# Designing a minibinder against a YafQ family toxin

The target is a type II toxin-antitoxin system YafQ family toxin from Campylobacterales.

Target sequence: MLKLKIENSFKRDVKIAYKQGLKQDEIEPIIHKLLSQELLEPKYKDHKLQGDLKDFRECHIKPDLLLIYQVKQDSLHLVRIGSHSHLFK

Starting binder sequence: MAGLSGEEREEFERAAESVKGVAVRFAEMWVQVLPGSEDWSNERLARFVYKAVKRHVYKVLGETPDADEVLKEIRELIRRKVEEARAAQ

Co-folded model of the target and the binder:
Amino acid sequence: MLKLKIENSFKRDVKIAYKQGLKQDEIEPIIHKLLSQELLEPKYKDHKLQGDLKDFRECHIKPDLLLIYQVKQDSLHLVRIGSHSHLFK
Amino acid sequence: MAGLSGEEREEFERAAESVKGVAVRFAEMWVQVLPGSEDWSNERLARFVYKAVKRHVYKVLGETPDADEVLKEIRELIRRKVEEARAAQ
Repeated sequence: MLKLKIENSFKRDVKIAYKQGLKQDEIEPIIHKLLSQELLEPKYKDHKLQGDLKDFRECHIKPDLLLIYQVKQDSLHLVRIGSHSHLFK
Repeated sequence: MAGLSGEEREEFERAAESVKGVAVRFAEMWVQVLPGSEDWSNERLARFVYKAVKRHVYKVLGETPDADEVLKEIRELIRRKVEEARAAQ
């Protein structure tokens, strides 16, 4: 099972998402699979990002709630979480 | 573990070890990111994390006496991890 690393950007993003109604049971099953290096179900649309973010992956916790993460050796890095507009605009 | 076949016991033990590992990582995460928890006691924060993890554990292991025994161990793991993380802050 991977080690867990929480980026400062993720800490800031979670505070916003939590106040906007993020539920623990929405993210914990996904993080469990990622920590275990298991494939996410197709509905989560897990994929590599392009361009400057090519070393990162994105999945859709829900249709408009994205998780940006990276796996480096033995660690899962949680990088960002939020809506498309929050993360990319 | 009474009443489980050898294969069923091995599957349960693997799943139990996985959710114990995840419980520790969720405690690490929530201590760092939960908004408004800075003034919470360690006990209150541990109860919050345990409640969230308990739903996930039942989803993975089922709601059985064997899973309840695993939850007793998980509750202690969470308590210790919260204490360790708060002491390091």

Every structure and outcome described here is a computed prediction, and none comes from a measurement.

## The binder's first and second helices

The first candidate is F48Y+R55Y. In the binder's second helix, F48 rests against target Q24 and R55 forms a salt bridge with target D25. Predicted affinity decreases sharply relative to the starting design. Y48 adds a hydrogen bond to Q24, but Y55 finds no lasting partner, the pose shifts, and binder V22 leaves target M1 and H32. Losing the salt bridge is a plausible cost, although the two mutations cannot be separated here.

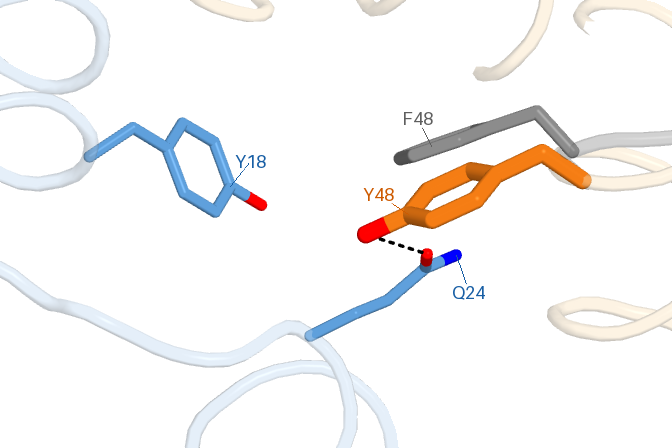
F48Y beside target Y18 and Q24, with the old side chain in gray, the new one in orange and target residues in blue. Dashes in these pictures mark polar contacts in a single prediction; some don't hold up in repeat predictions, and the text doesn't count them.

V22Q changes a valine in the binder's first helix that lies against target M1 and H32. This candidate is far inferior by the score. It cannot be placed reliably on the target, so its contacts are unknown. A longer, polar side chain may fit poorly where a compact, nonpolar one sat.

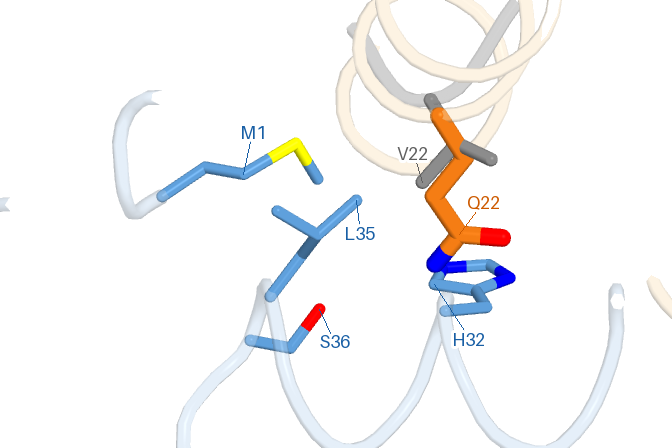
V22Q, laid onto the earlier design's pose, with target M1, H32, L35 and S36.

Next, A52I enlarges a second-helix alanine that touches target Q24. The modelled interaction gets much weaker. I52 still meets Q24, but binder R55 loses its salt bridge to target D25. The branched side chain probably takes up room that the helix needs to approach this edge of the target.

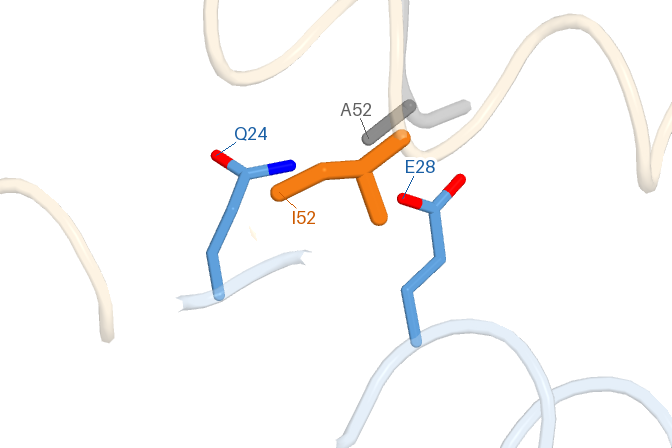
A52I near target Q24 and E28, with the old binder laid onto the new pose.

M29W+H56P alters both helices. Binder M29 contacts target I6 and I31, while binder H56 lies against target P29 and H32 and hydrogen bonds to the latter. The result is a large decrease in predicted affinity, and the starting design remains the best so far. No dependable pose emerges. Tryptophan could crowd the nonpolar patch, and proline, lacking a backbone amide hydrogen, could disrupt the helix; either might be responsible.

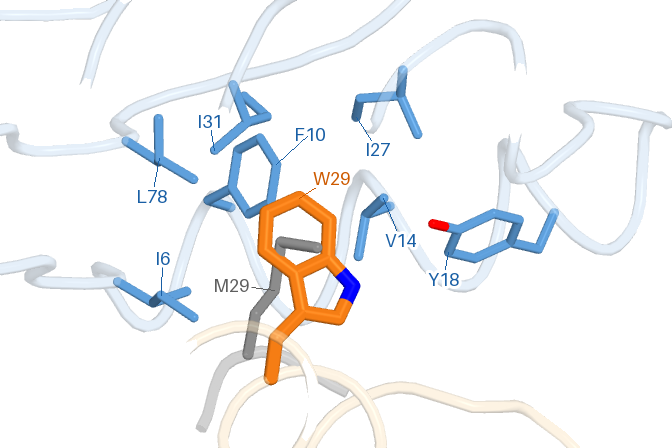
M29W among target I6, F10, V14, Y18, I27, I31 and L78.

## The second helix opposite target H32

H56E puts glutamate in place of the same histidine, with its contacts to target P29 and H32. The candidate is superior by the score and becomes the best design so far. E56 keeps the contact with P29 and a hydrogen bond to H32, although binder S18 loses its own bond to H32. A flexible polar side chain may meet the target histidine more comfortably than a second ring does.

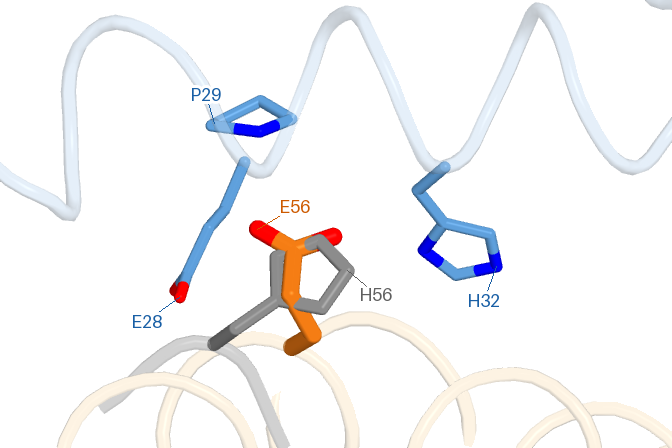
H56E with target E28, P29 and H32.

E56K then reverses the charge of the binder residue that touches target P29 and bonds to H32. Predicted affinity decreases greatly, so E56 stays. The lysine variant has no trustworthy pose to inspect. One likely factor is that lysine's positively charged tip cannot accept a hydrogen bond from histidine as glutamate can.

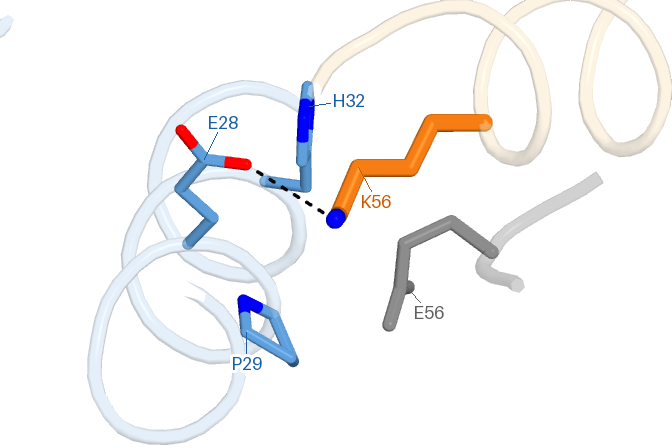
E56K with target E28, P29 and H32.

In D39K+V53A, binder D39 is a loop residue with no persistent target contact, and V53 in the second helix only grazes target E28. The modelled interaction gets stronger, and both mutations are carried forward with H56E. Neither new residue makes steady contact with the target, so the contacts do not explain the gain, and neither mutation can be credited alone.

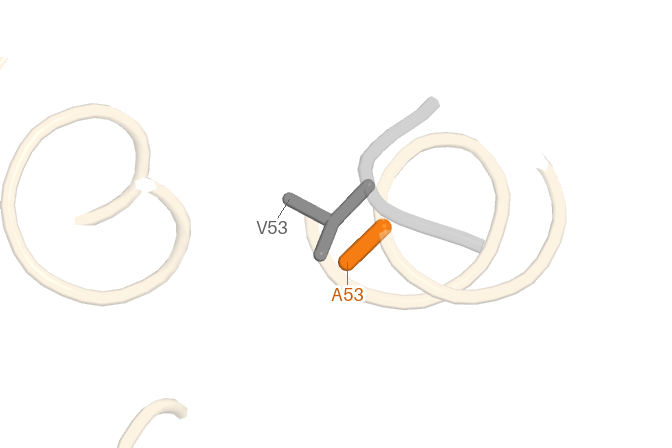
V53A, with no target residue near enough to be drawn.

Q32D+E56H shortens a first-helix glutamine that touches target I6 and K11, and restores histidine where E56 touches and hydrogen bonds to target H32. By the score, the candidate is about level with the best design so far, and it is not kept. In a shifted pose, D32 forms a salt bridge with K11, while H56 lies against target M1 and H32 without the hydrogen bond. A gain at one site may offset a loss at the other, but the pair cannot establish this.

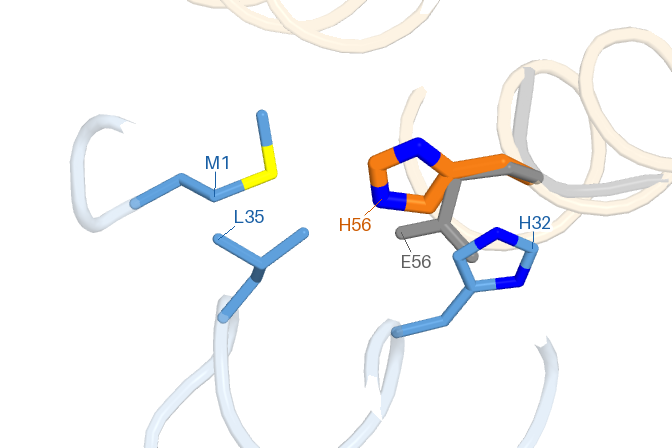
E56H near target M1, H32 and L35, with the old binder laid onto the new pose.

## Side chains facing the target's helices

F26M replaces a first-helix phenylalanine that sits against target E28 and I31. Predicted affinity decreases, and F26 is retained. Methionine reaches the same two residues, which suggests that shape matters here: a flat, rigid ring may cover this surface better than a flexible chain.

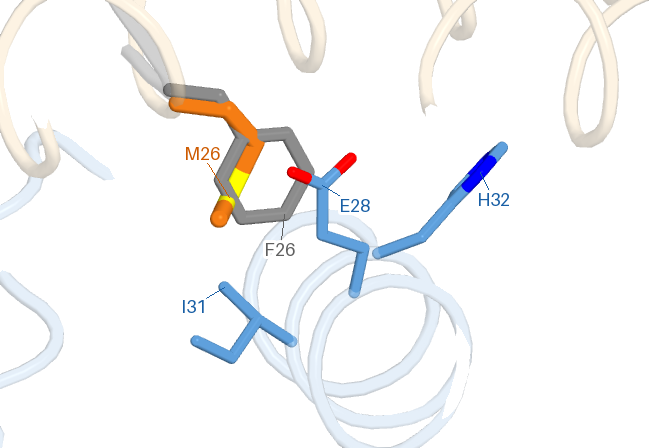
F26M with target E28, I31 and H32.

The next candidate is V33Y+E56L. Binder V33, at the end of the first helix, contacts target K11 and V14, and E56 hydrogen bonds to target H32. The pair is inferior by the score and is set aside. Y33 keeps only K11, and L56 touches target M1 and H32 but has no side-chain group for hydrogen bonding. The pose also shifts, and binder R25 loses its bond to the backbone of target L2. Poorer packing and the lost polar contacts could both contribute.

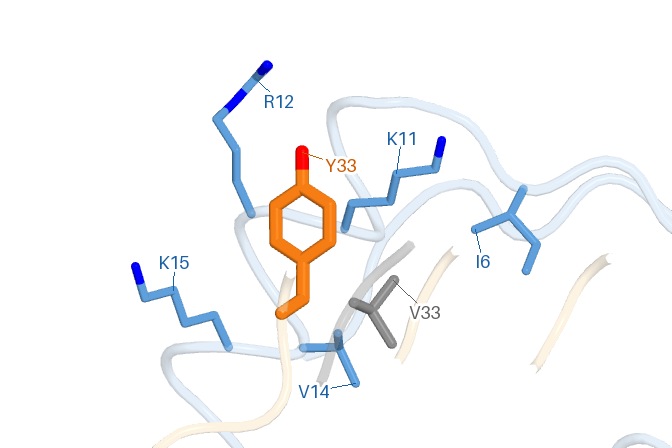
V33Y with target I6, K11, R12, V14 and K15.

E56Q swaps the binder glutamate that bonds to target H32 for its neutral amide counterpart. The modelled interaction is essentially unchanged, and E56 remains. Q56 both touches H32 and hydrogen bonds to it, just as glutamate does. A well-placed hydrogen bond from a side chain of this shape therefore seems to matter more than negative charge.

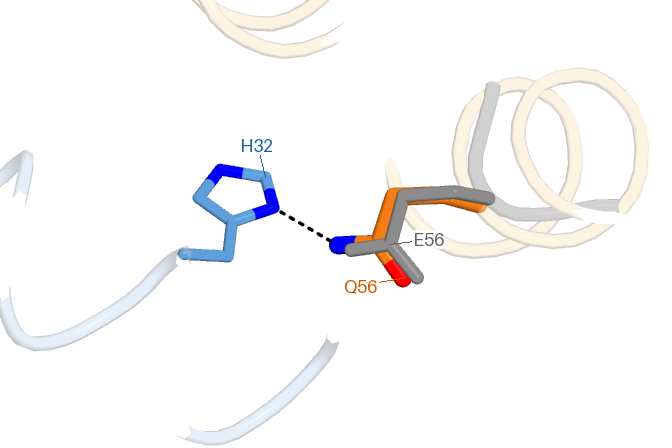
E56Q beside target H32.

## Around target Q24 and E28

A52G removes the methyl group of a binder alanine that now only brushes target Q24 and E28. Predicted affinity increases greatly, and G52 joins K39, A53 and E56 in the best design so far. Glycine itself makes only marginal contact with those residues, while binder R55 comes to rest against target D25 and binder W30 loses contact with target Y18. Glycine usually destabilizes a helix, but here it may allow a closer approach to the target. The result for A52I fits the same inference that space is scarce.

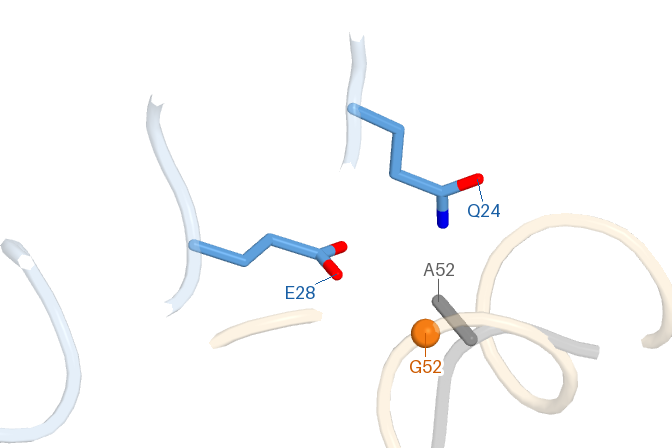
A52G with target Q24 and E28.

F26K+K81Q places a charge where binder F26 covers target E28 and I31, and changes a third-helix lysine that has no lasting target contact. By the score it is far inferior, and neither mutation is kept. K26 forms a salt bridge with E28 and touches target H32 but gives up I31, and binder R55 parts from target D25. Position 26 is the likelier cause because it lies in the interface, though it is not tested alone here. An ion pair may be poor compensation for lost nonpolar packing.

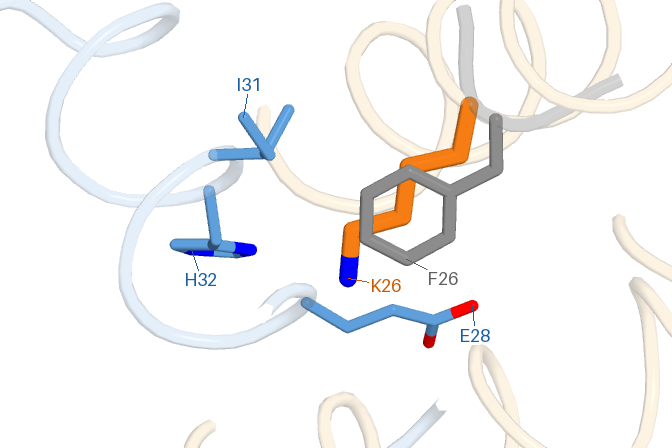
F26K with target E28, I31 and H32.

## Contacts with target K11, Y18 and D25

In Q32D+L34F, binder Q32 touches target I6 and K11 and hydrogen bonds to K11, while L34, in the loop after the first helix, leans on target Y18. The modelled interaction gets far weaker, so both original residues stay. D32 makes a salt bridge and a backbone hydrogen bond with K11 but loses I6. F34 still meets Y18, and binder W30 loses target Q24. Since Q32D also appears in an earlier, neutral pair, the bulk of F34 is a reasonable suspect, but the differing backgrounds leave this open.

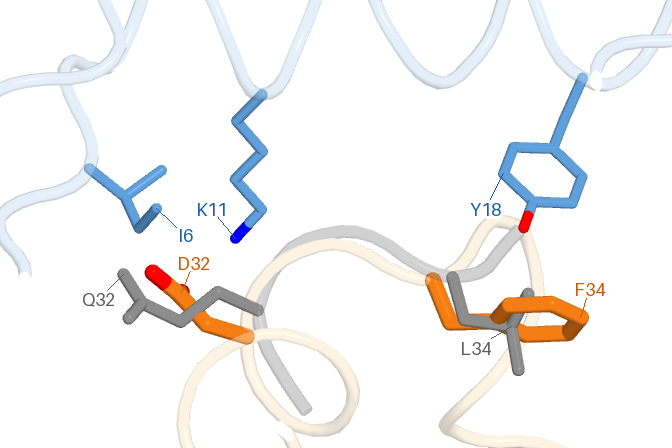
Q32D+L34F with target I6, K11 and Y18.

V33Y is now made alone, at a binder valine that contacts target F10, K11 and V14. A large decrease in predicted affinity follows, and V33 is kept. Tyrosine touches target I6 and K11 but neither F10 nor V14, and neighboring binder Q32 loses its packing against I6 and K11. The ring is probably too large for the space that valine fills.

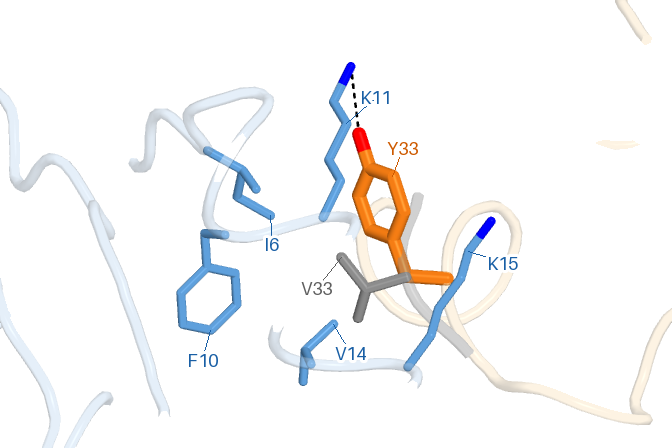
V33Y with target I6, F10, K11, V14 and K15.

R55Y, also on its own, replaces the binder arginine lying against target D25. This candidate is inferior by the score and is not adopted. As in F48Y+R55Y, the tyrosine makes no steady target contact. A long, positively charged side chain appears better suited to the aspartate, even when no salt bridge is modelled.

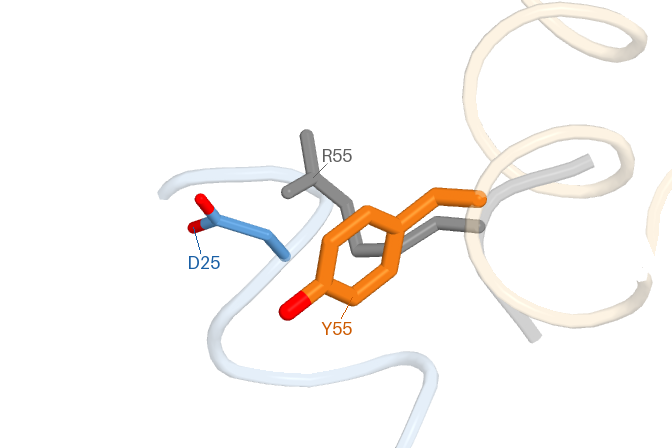
R55Y beside target D25.

L34M exchanges the binder's loop leucine, which touches target Y18, for methionine. Predicted affinity stays about the same, and L34 is retained. M34 preserves the contact with Y18, suggesting that this position tolerates another nonpolar side chain of similar size.

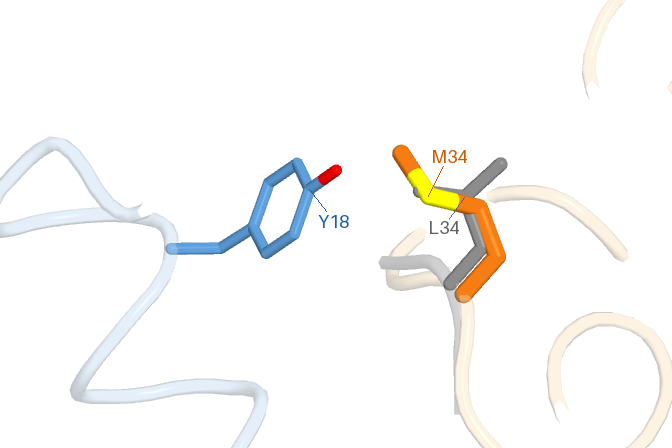
L34M beside target Y18.

## The interface as a whole

The best design overall carries D39K+A52G+V53A+H56E. It is far superior to the starting design by the score, and its interface is predicted with confidence.

Final binder sequence: MAGLSGEEREEFERAAESVKGVAVRFAEMWVQVLPGSEKWSNERLARFVYKGAKREVYKVLGETPDADEVLKEIRELIRRKVEEARAAQ

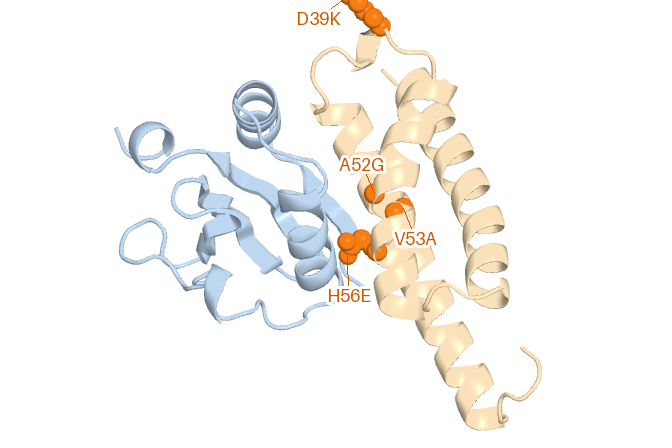
The final complex, with the target in pale blue, the binder in pale orange and side chains that differ from the start as orange spheres.

The predictions favor a binder whose first helix carries most of the interface through closely fitted, largely nonpolar side chains. These include compact V22 against target M1 and H32, aromatic F26 against E28 and I31, M29 against I6, and small, branched V33 against F10, K11 and V14. Hydrogen bonds accompany this packing, from binder R25 to the backbone of target L2, from W30 to target E28, and from Q32 to target K11. In the following loop, leucine or methionine at binder position 34 covers target Y18 alongside P35. Binder R25, W30 and P35 are never varied, so their importance is inferred from contacts alone.

On the second helix, where F48 meets target Q24, the predictions favor glycine at position 52, arginine at 55 beside target D25, and glutamate or glutamine at 56 to hydrogen bond with target H32. Binder K39 and A53 are favored as a pair, for no reason evident in the contacts.

The predictions disfavor bulk at binder positions 33 and 52, glutamine at 22, loss of the ring at 26, tyrosine at 55 and lysine at 56. The mutations M29W, H56P, F48Y and L34F also call for caution, though each appears only in a pair. On this target, an added salt bridge or hydrogen bond is not by itself expected to strengthen binding; the side chain must also fit the space and preserve the contacts around it.